Side-chain preferences of a minibinder against Mortierellaceae profilin

The surface covered by the binder was formed mainly by the N-terminal and C-terminal helices of a Mortierellaceae profilin, with a neighbouring strand and loops at its edge. A 94-residue minibinder met it with its second helix, its third and fourth strands, and a loop. All structures and binding outcomes here came from prediction, and none from measurement.

Target sequence: MSWQQYVDDTLIGSGKVAKAAILGHDGSIWASTPDFKIPPAEGQKLEQAFTSTDDIAANGLYLLSKKYIYLRKPQENVIYAREGSNGVVCYKSSQCVIIGYYDEHHSAGNCNQIVENLGDYLLAQGF

Starting binder sequence: SLARDVVRGGGATIIIDVVSIDEDFHRARVTIILGGEERILTLRLAREEGETDEEGVRKHLEILTRVAEEAAKKASKLTIDELMYLVLLLYNRQ

Folding the sequences together gives this model.
């Protein structure tokens, strides 16, 4: 299974995630939908947010230059953030960060479920 | 566990245990046994507005049982890790 197959088959193929990316912990893009190529500098800032949410709570989380309002950290390795009717879930695994994006045609809960299920699976596999 | 089912097929045993409820999700442990090996897949189960916890647990057990039956039909052609991924993939498409 390639990293791009996780994006295409598991995340997008669910019908519940509109855009997705998987980033290395250095911010490098391992896989993404064509419209979700997050600049490595934004990925690196996101990595810092898993250690402390103080900055994103004050200033927002930026992905593709859009500001997402930090909502909460449902567990140590998961961040929820929203931009209007759209939003993201960010799941930090041992080897990577999974980012799923939902829009007004999808629900936050369903998108969060799909991303966090892939995240839990990757952790169980050692990733 | 809050609810449990067992599916057998294709040389596999797939045990579904709905194990917890929290504010975001119900959770299931899916134990997959094939060829003398065991894997555990944890699945987060969506909550619907207006749905009682009891309704959600029953609904998801029915869905997971159906997913496990479908996966088990293919188990004789898969490794245990491939079977575990198939369960995840099929559940995600529900």
């Amino acid at each position: 299974m390639s990293w791009q197959q996780y994006v295409d088959d598991t995340l997008i193929g669910s019908g519940k995630v509109a855009k997705a990316a998987i980033l290395g912990h250095d911010g490098s893009i391992w896989a993404s939908t064509p419209d979700f190529k997050i600049p490595p500098a934004e990925g690196q800032k996101l990595e810092q947010a898993f250690t402390s949410t103080d900055d994103i709570a004050a200033n927002g989380l930026y992905l593709l230059s859009k500001k997402y309002i930090y909502l909460r950290k449902p567990q140590e390795n998961v961040i929820y953030a929203r931009e209007g009717s759209n939003g993201v879930v960010c799941y930090k695994s041992s080897q990577c960060v999974i980012i799923g994006y939902y829009d007004e045609h999808h629900s936050a809960g369903n998108c969060n479920q799909i991303v966090e299920n892939l995240g839990d699976y990757l952790l169980a596999q050692g990733f | 566990s809050l609810a449990r089912d067992v599916v057998r097929g294709g040389g596999a045993t797939i045990i579904i245990d709905v194990v917890s409820i929290d504010e975001d999700f119900h959770r299931a442990r899916v134990t997959i046994i094939l060829g003398g090996e065991e894997r555990i897949l944890t699945l987060r189960l969506a909550r619907e507005e207006g749905e009682t916890d009891e309704e959600g647990v029953r609904k998801h057990l029915e869905i997971l049982t159906r997913v496990a039956e479908e996966a088990a039909k293919k188990a004789s052609k898969l490794t245990i890790d491939e079977l575990m991924y198939l369960v995840l993939l099929l559940y995600n498409r529900q």

Each variant carried one mutation in the binder and was compared with the baseline, the best design up to that point.

The Leu88 to Ala variant, modelled in complex with the target, was seemingly a far weaker binder. From the binder's second helix, Leu88 had rested against Asn117 and Tyr121 of the target's C-terminal helix. With alanine the complex could not be placed reliably, so the new contacts were unknown, but a methyl group was probably too small to fill the site.

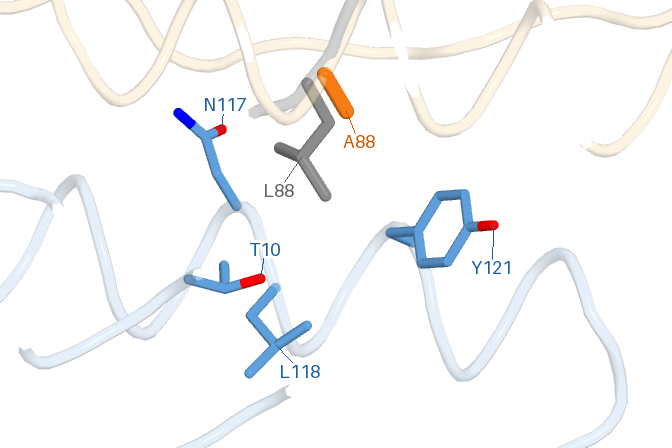
Leu88 to Ala near target Asn117 and Tyr121, with the old side chain in gray, the new one in orange and target residues in blue. These views use one predicted model apiece and draw its polar contacts as dashes; the text follows the consensus of the predictions, so the two can differ.

With Leu88 changed to Asp, the binder's predicted hold loosened greatly. Aspartate still reached target Tyr121 but not Asn117, and binder Tyr85 lost its hydrogen bond to target Thr10. Burying a carboxylate is costly, and the two replacements together suggested a need for nonpolar bulk here.

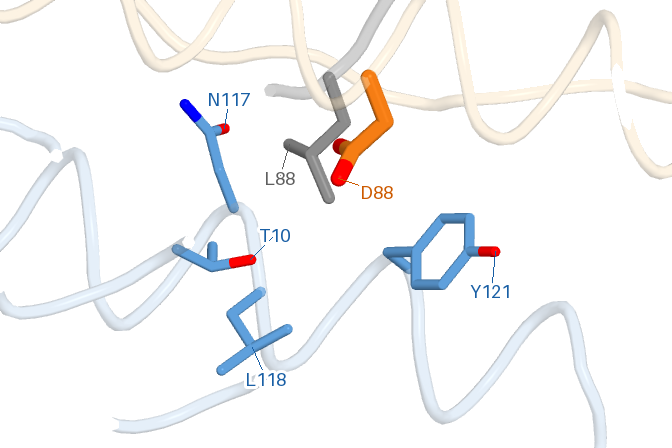
Leu88 to Asp, shown with target Asn117, Leu118 and Tyr121.

According to the model, Tyr85 to Lys likely diminished binding by a wide margin. This tyrosine, also on the second helix, had lain against target Met1, Tyr6 and Tyr121 and hydrogen-bonded to Thr10, bridging both terminal helices. Lysine only grazed Tyr121, and binder Leu43 and Leu88 parted from target Asn117. A flexible, charged chain appeared a poor substitute for the ring.

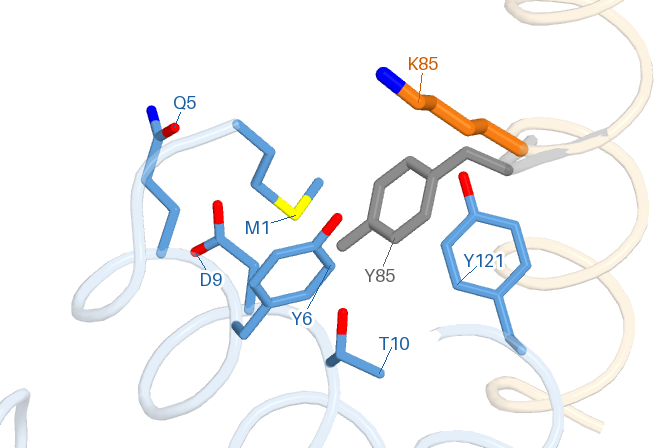
Leu43's neighbour Tyr85 aside, this view shows Tyr85 to Lys with target Met1, Tyr6, Thr10 and Tyr121.

When Leu43 to Trp was introduced into the baseline, predicted binding was essentially unchanged. Leucine, on the fourth strand, had leaned on target Asn117, which the larger tryptophan hardly met. Binder Leu41 gained contact with target Asp120 while Leu88 lost Asn117, so gains and losses may have cancelled.

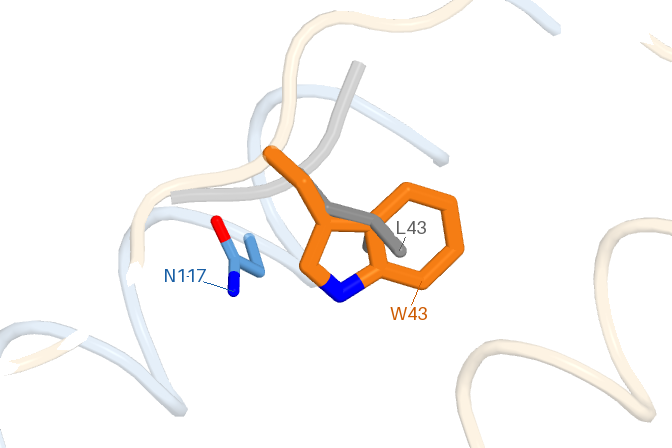
Leu43 to Trp beside target Asn117.

Computed binding after Glu23 to Gln was about the same. This binder loop residue had only brushed target Arg72, and glutamine made no lasting contact. Its charge seemed dispensable, perhaps because binder Asp24 already paired with that arginine.

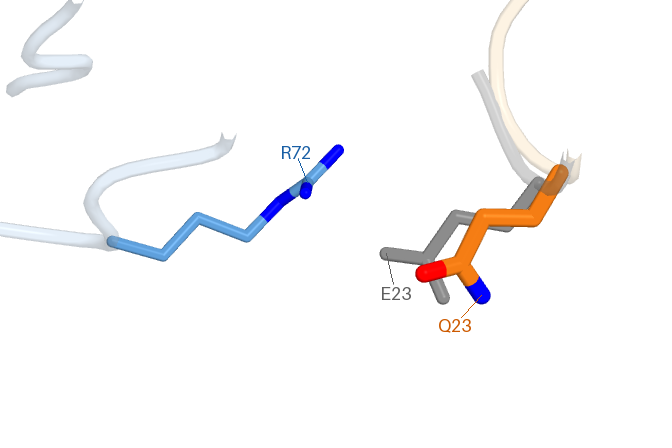
Glu23 to Gln, with target Arg72.

The modelled Ala46 to Val variant was seemingly no different as a binder. Alanine, on the fourth strand, had sat just within reach of target Asn110 and Gln113. Valine settled against Gln113, but extra nonpolar contact at this polar edge apparently added little.

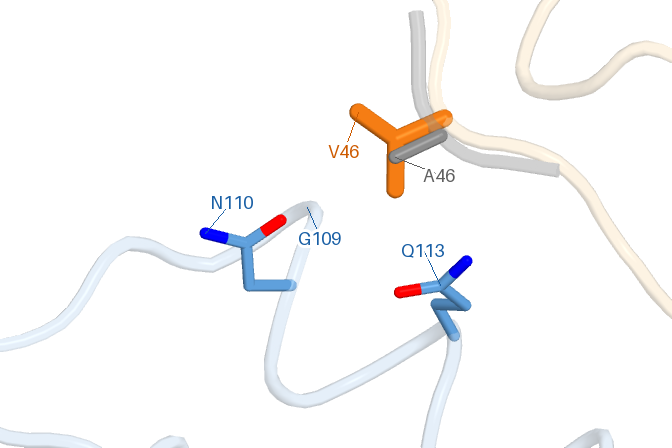
Ala46 to Val near target Gly109, Asn110 and Gln113.

With Ala46 changed to Asn, the predicted grip held steady. The amide hydrogen-bonded to target Asn110 and Gln113, where alanine had made only glancing contact. Such bonds may merely have replaced those to water, and the position appeared tolerant of polar and nonpolar residues alike.

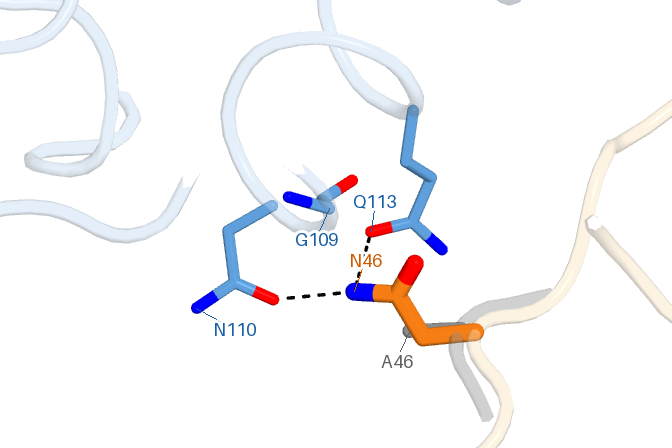
Ala46 to Asn, with target Gly109, Asn110 and Gln113.

The model indicated that Tyr85 to Arg likely diminished binding. Arginine kept contact with target Met1 and Tyr121 but gave up Tyr6 and the hydrogen bond to Thr10. Its flat guanidinium group may have imitated part of the ring, which would explain a smaller penalty than with lysine.

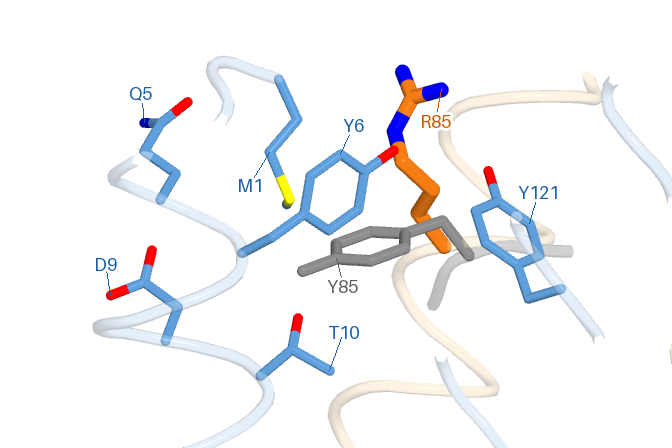
Tyr85 to Arg among target Met1, Tyr6, Thr10 and Tyr121.

Introducing Tyr85 to Phe left predicted binding much as it was. Phenylalanine retained target Met1, Tyr6 and Tyr121, and lay against Thr10 instead of hydrogen-bonding to it. The ring therefore seemed to matter more than the hydroxyl. With no gain, the baseline kept tyrosine.

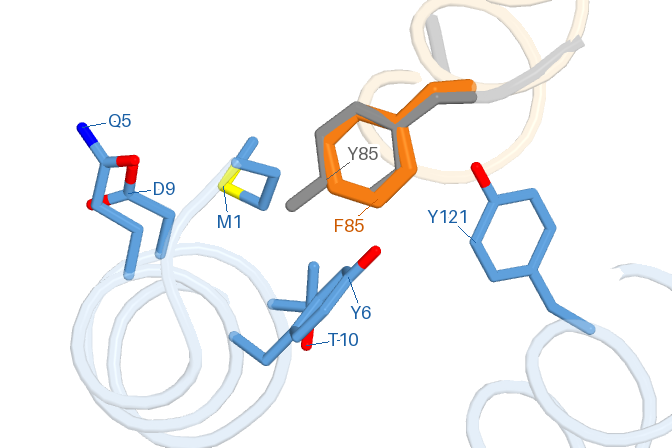
Tyr85 to Phe, shown with target Met1, Tyr6, Thr10 and Tyr121.

Binding after Glu69 to Arg was computed to be about the same. Neither side chain, on the binder's first helix, made persistent contact with the target, which presumably explained the indifference to a reversal of charge.

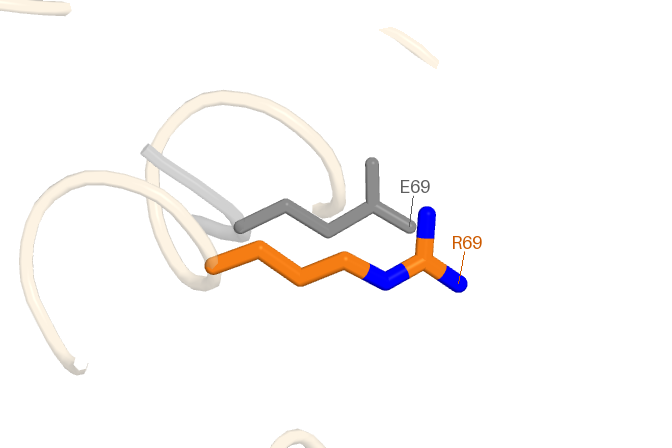
Glu69 to Arg, with no target residue near enough to be drawn.

In the modelled complex, the Tyr85 to Pro variant was seemingly a weaker binder. Proline scarcely reached target Tyr121 and abandoned Met1, Tyr6 and Thr10. Loss of the ring was a plausible cause, and proline, lacking a backbone amide hydrogen, may also have strained the helix.

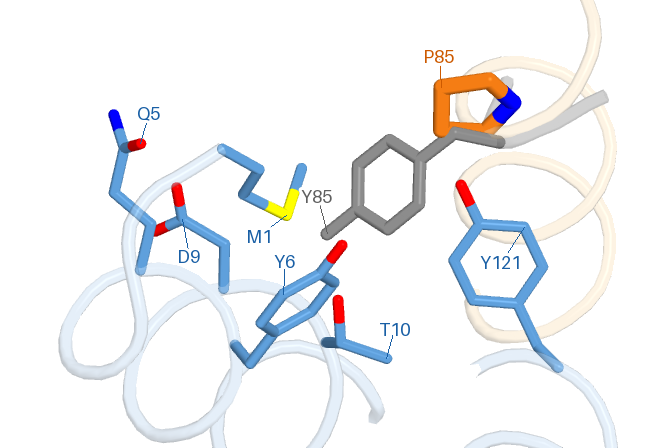
Tyr85 to Pro near target Met1, Tyr6, Thr10 and Tyr121.

With Met84 changed to Phe, the predicted hold tightened. Methionine, on the second helix, had touched target Tyr121 and Gln125, and phenylalanine kept both while extending to Ala124. A broad, rigid ring probably covered this end of the target helix better. On the binder's fourth strand, Ala46 also gained contact with target Gly109 and took over from Arg44 a backbone hydrogen bond to Gln113. This variant became the baseline, and Phe84 was carried forward.

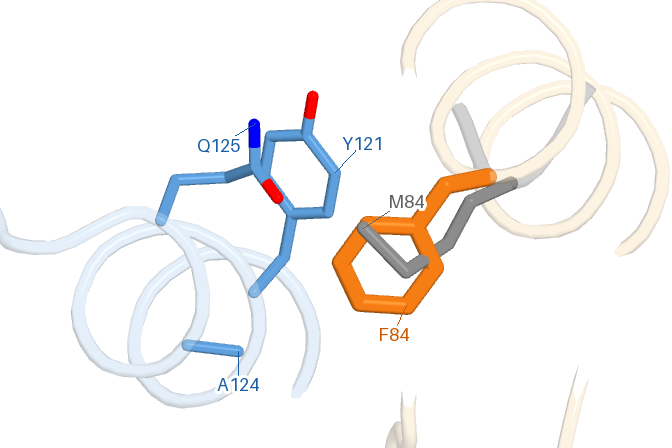
Met84 to Phe, with target Tyr121, Ala124 and Gln125.

From what the model showed, His26 to Tyr likely had no effect on binding. Neither residue, on the third strand, engaged the target consistently. Some contacts shifted along the fourth strand, without evident net consequence.

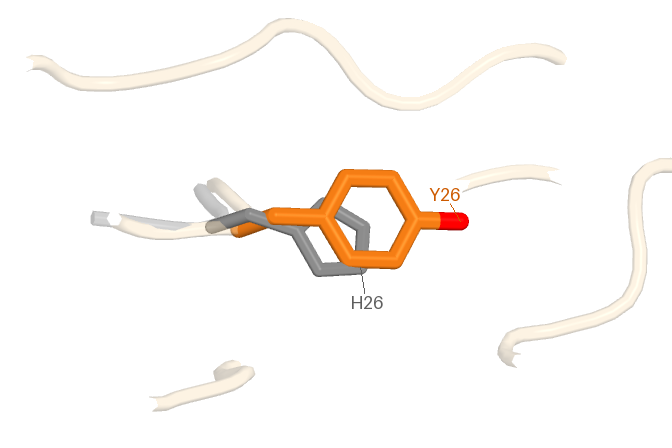
His26 to Tyr, with no target residue within drawing range.

When Tyr85 to Val was introduced into the baseline, predicted binding weakened. Valine kept only target Tyr121 of the tyrosine's partners, and binder Leu88 lost Asn117 and Leu118, while Leu89 lost Asp9. Hydrophobicity alone was apparently insufficient, since among the replacements tested here only the aromatic one preserved predicted binding.

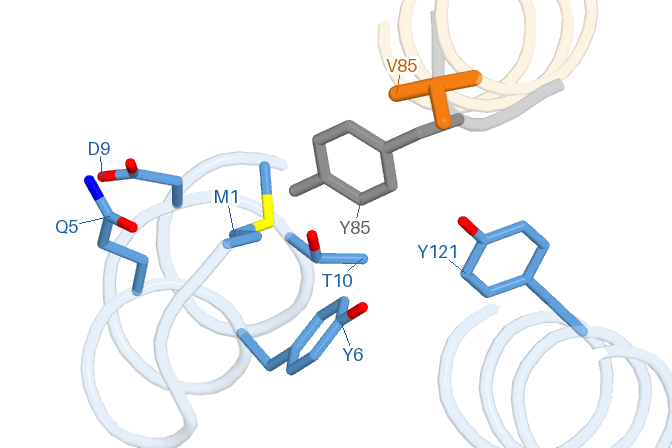
Tyr85 to Val among target Met1, Tyr6, Thr10 and Tyr121.

Computed binding after Asn92 to Leu was weaker. In the baseline this asparagine, near the end of the second helix, touched target Ile114 and hydrogen-bonded to the backbone of Thr10. Leucine met Ile114 and Asn117 but could not supply that bond, suggesting that the site favoured a polar tip.

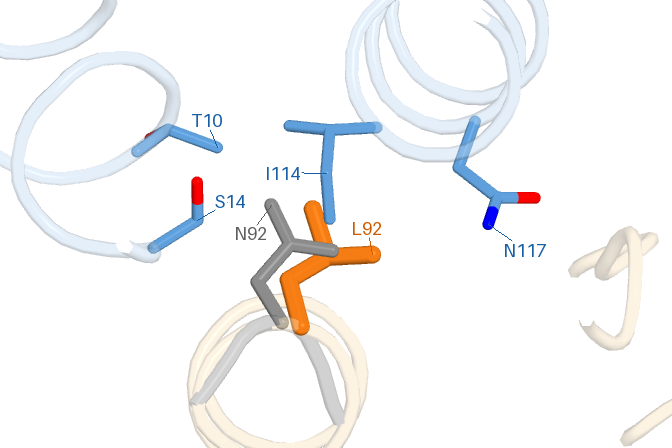
Asn92 to Leu, shown with target Thr10, Ile114 and Asn117.

The Phe25 to Ser variant, as modelled, was seemingly a much weaker binder. From the third strand, the phenyl ring had covered target Asn112, Gln113 and Glu116, whereas serine made no stable contact. The salt bridges from binder Glu23 and Asp24 to target Arg72 also disappeared. The ring probably rested on the aliphatic parts of those polar residues and steadied the adjoining loop.

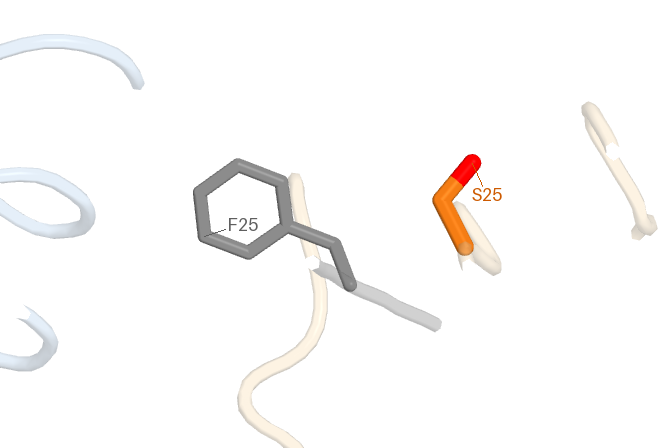
Phe25 to Ser, with the old binder laid onto the new pose and no target residue close enough to be drawn.

With Asn92 changed to Gln, the hold on the target was predicted to tighten. Glutamine kept the hydrogen bond to the backbone of target Thr10 and the contact with Ile114. It also nestled against Thr10 and added hydrogen bonds to Asn117 and the backbone of Ile114, although binder Leu88 lost touch with target Leu118. The extra methylene apparently let the amide bond to both helices, as leucine could not. Gln92 joined Phe84 in the baseline.

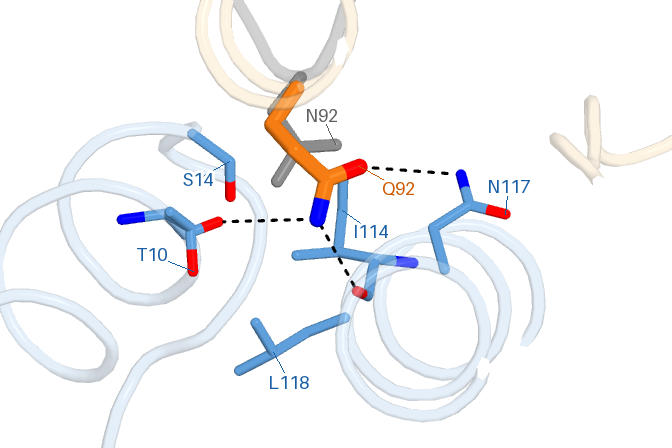
Asn92 to Gln, with target Thr10, Ile114, Asn117 and Leu118.

By the model's account, Arg93 to Asn likely made no difference to binding. Both residues, at the end of the second helix, hydrogen-bonded to the backbone of target Asp9, so arginine's length and charge seemed unnecessary. The baseline retained Arg93.

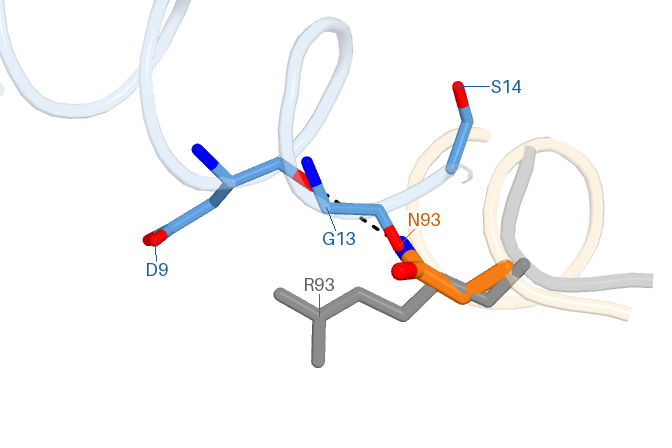
Arg93 to Asn near target Asp9, Gly13 and Ser14.

The best design overall combined Met84 to Phe with Asn92 to Gln. Its interface was modelled with confidence, and it was predicted to bind far better than the starting design.

Final binder sequence: SLARDVVRGGGATIIIDVVSIDEDFHRARVTIILGGEERILTLRLAREEGETDEEGVRKHLEILTRVAEEAAKKASKLTIDELFYLVLLLYQRQ

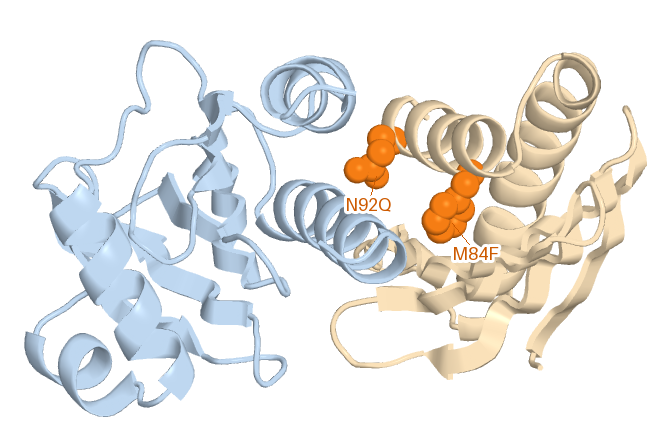
The final complex, with the target in pale blue, the binder in pale orange and the side chains changed from the start, Phe84 and Gln92, as orange spheres.

The predictions favoured a binder that gathered nonpolar side chains around target Tyr121: phenylalanine at binder position 84, tyrosine or phenylalanine at 85 to reach the N-terminal helix, and leucine at 88. They also favoured phenylalanine at 25, over target Asn112, Gln113 and Glu116, and glutamine at 92, bonding to target Thr10, Ile114 and Asn117. Binder Asp24 formed a salt bridge to target Arg72, and binder Arg44 to Glu116 and Asp120, although neither was tested by mutation. Binder positions 23, 26, 43, 46, 69 and 93 tolerated the changes tried without predicted gain. The choices to avoid, on this computed evidence, were small or charged residues at 85 and 88, proline at 85, loss of the ring at 25, and a side chain unable to hydrogen-bond at 92.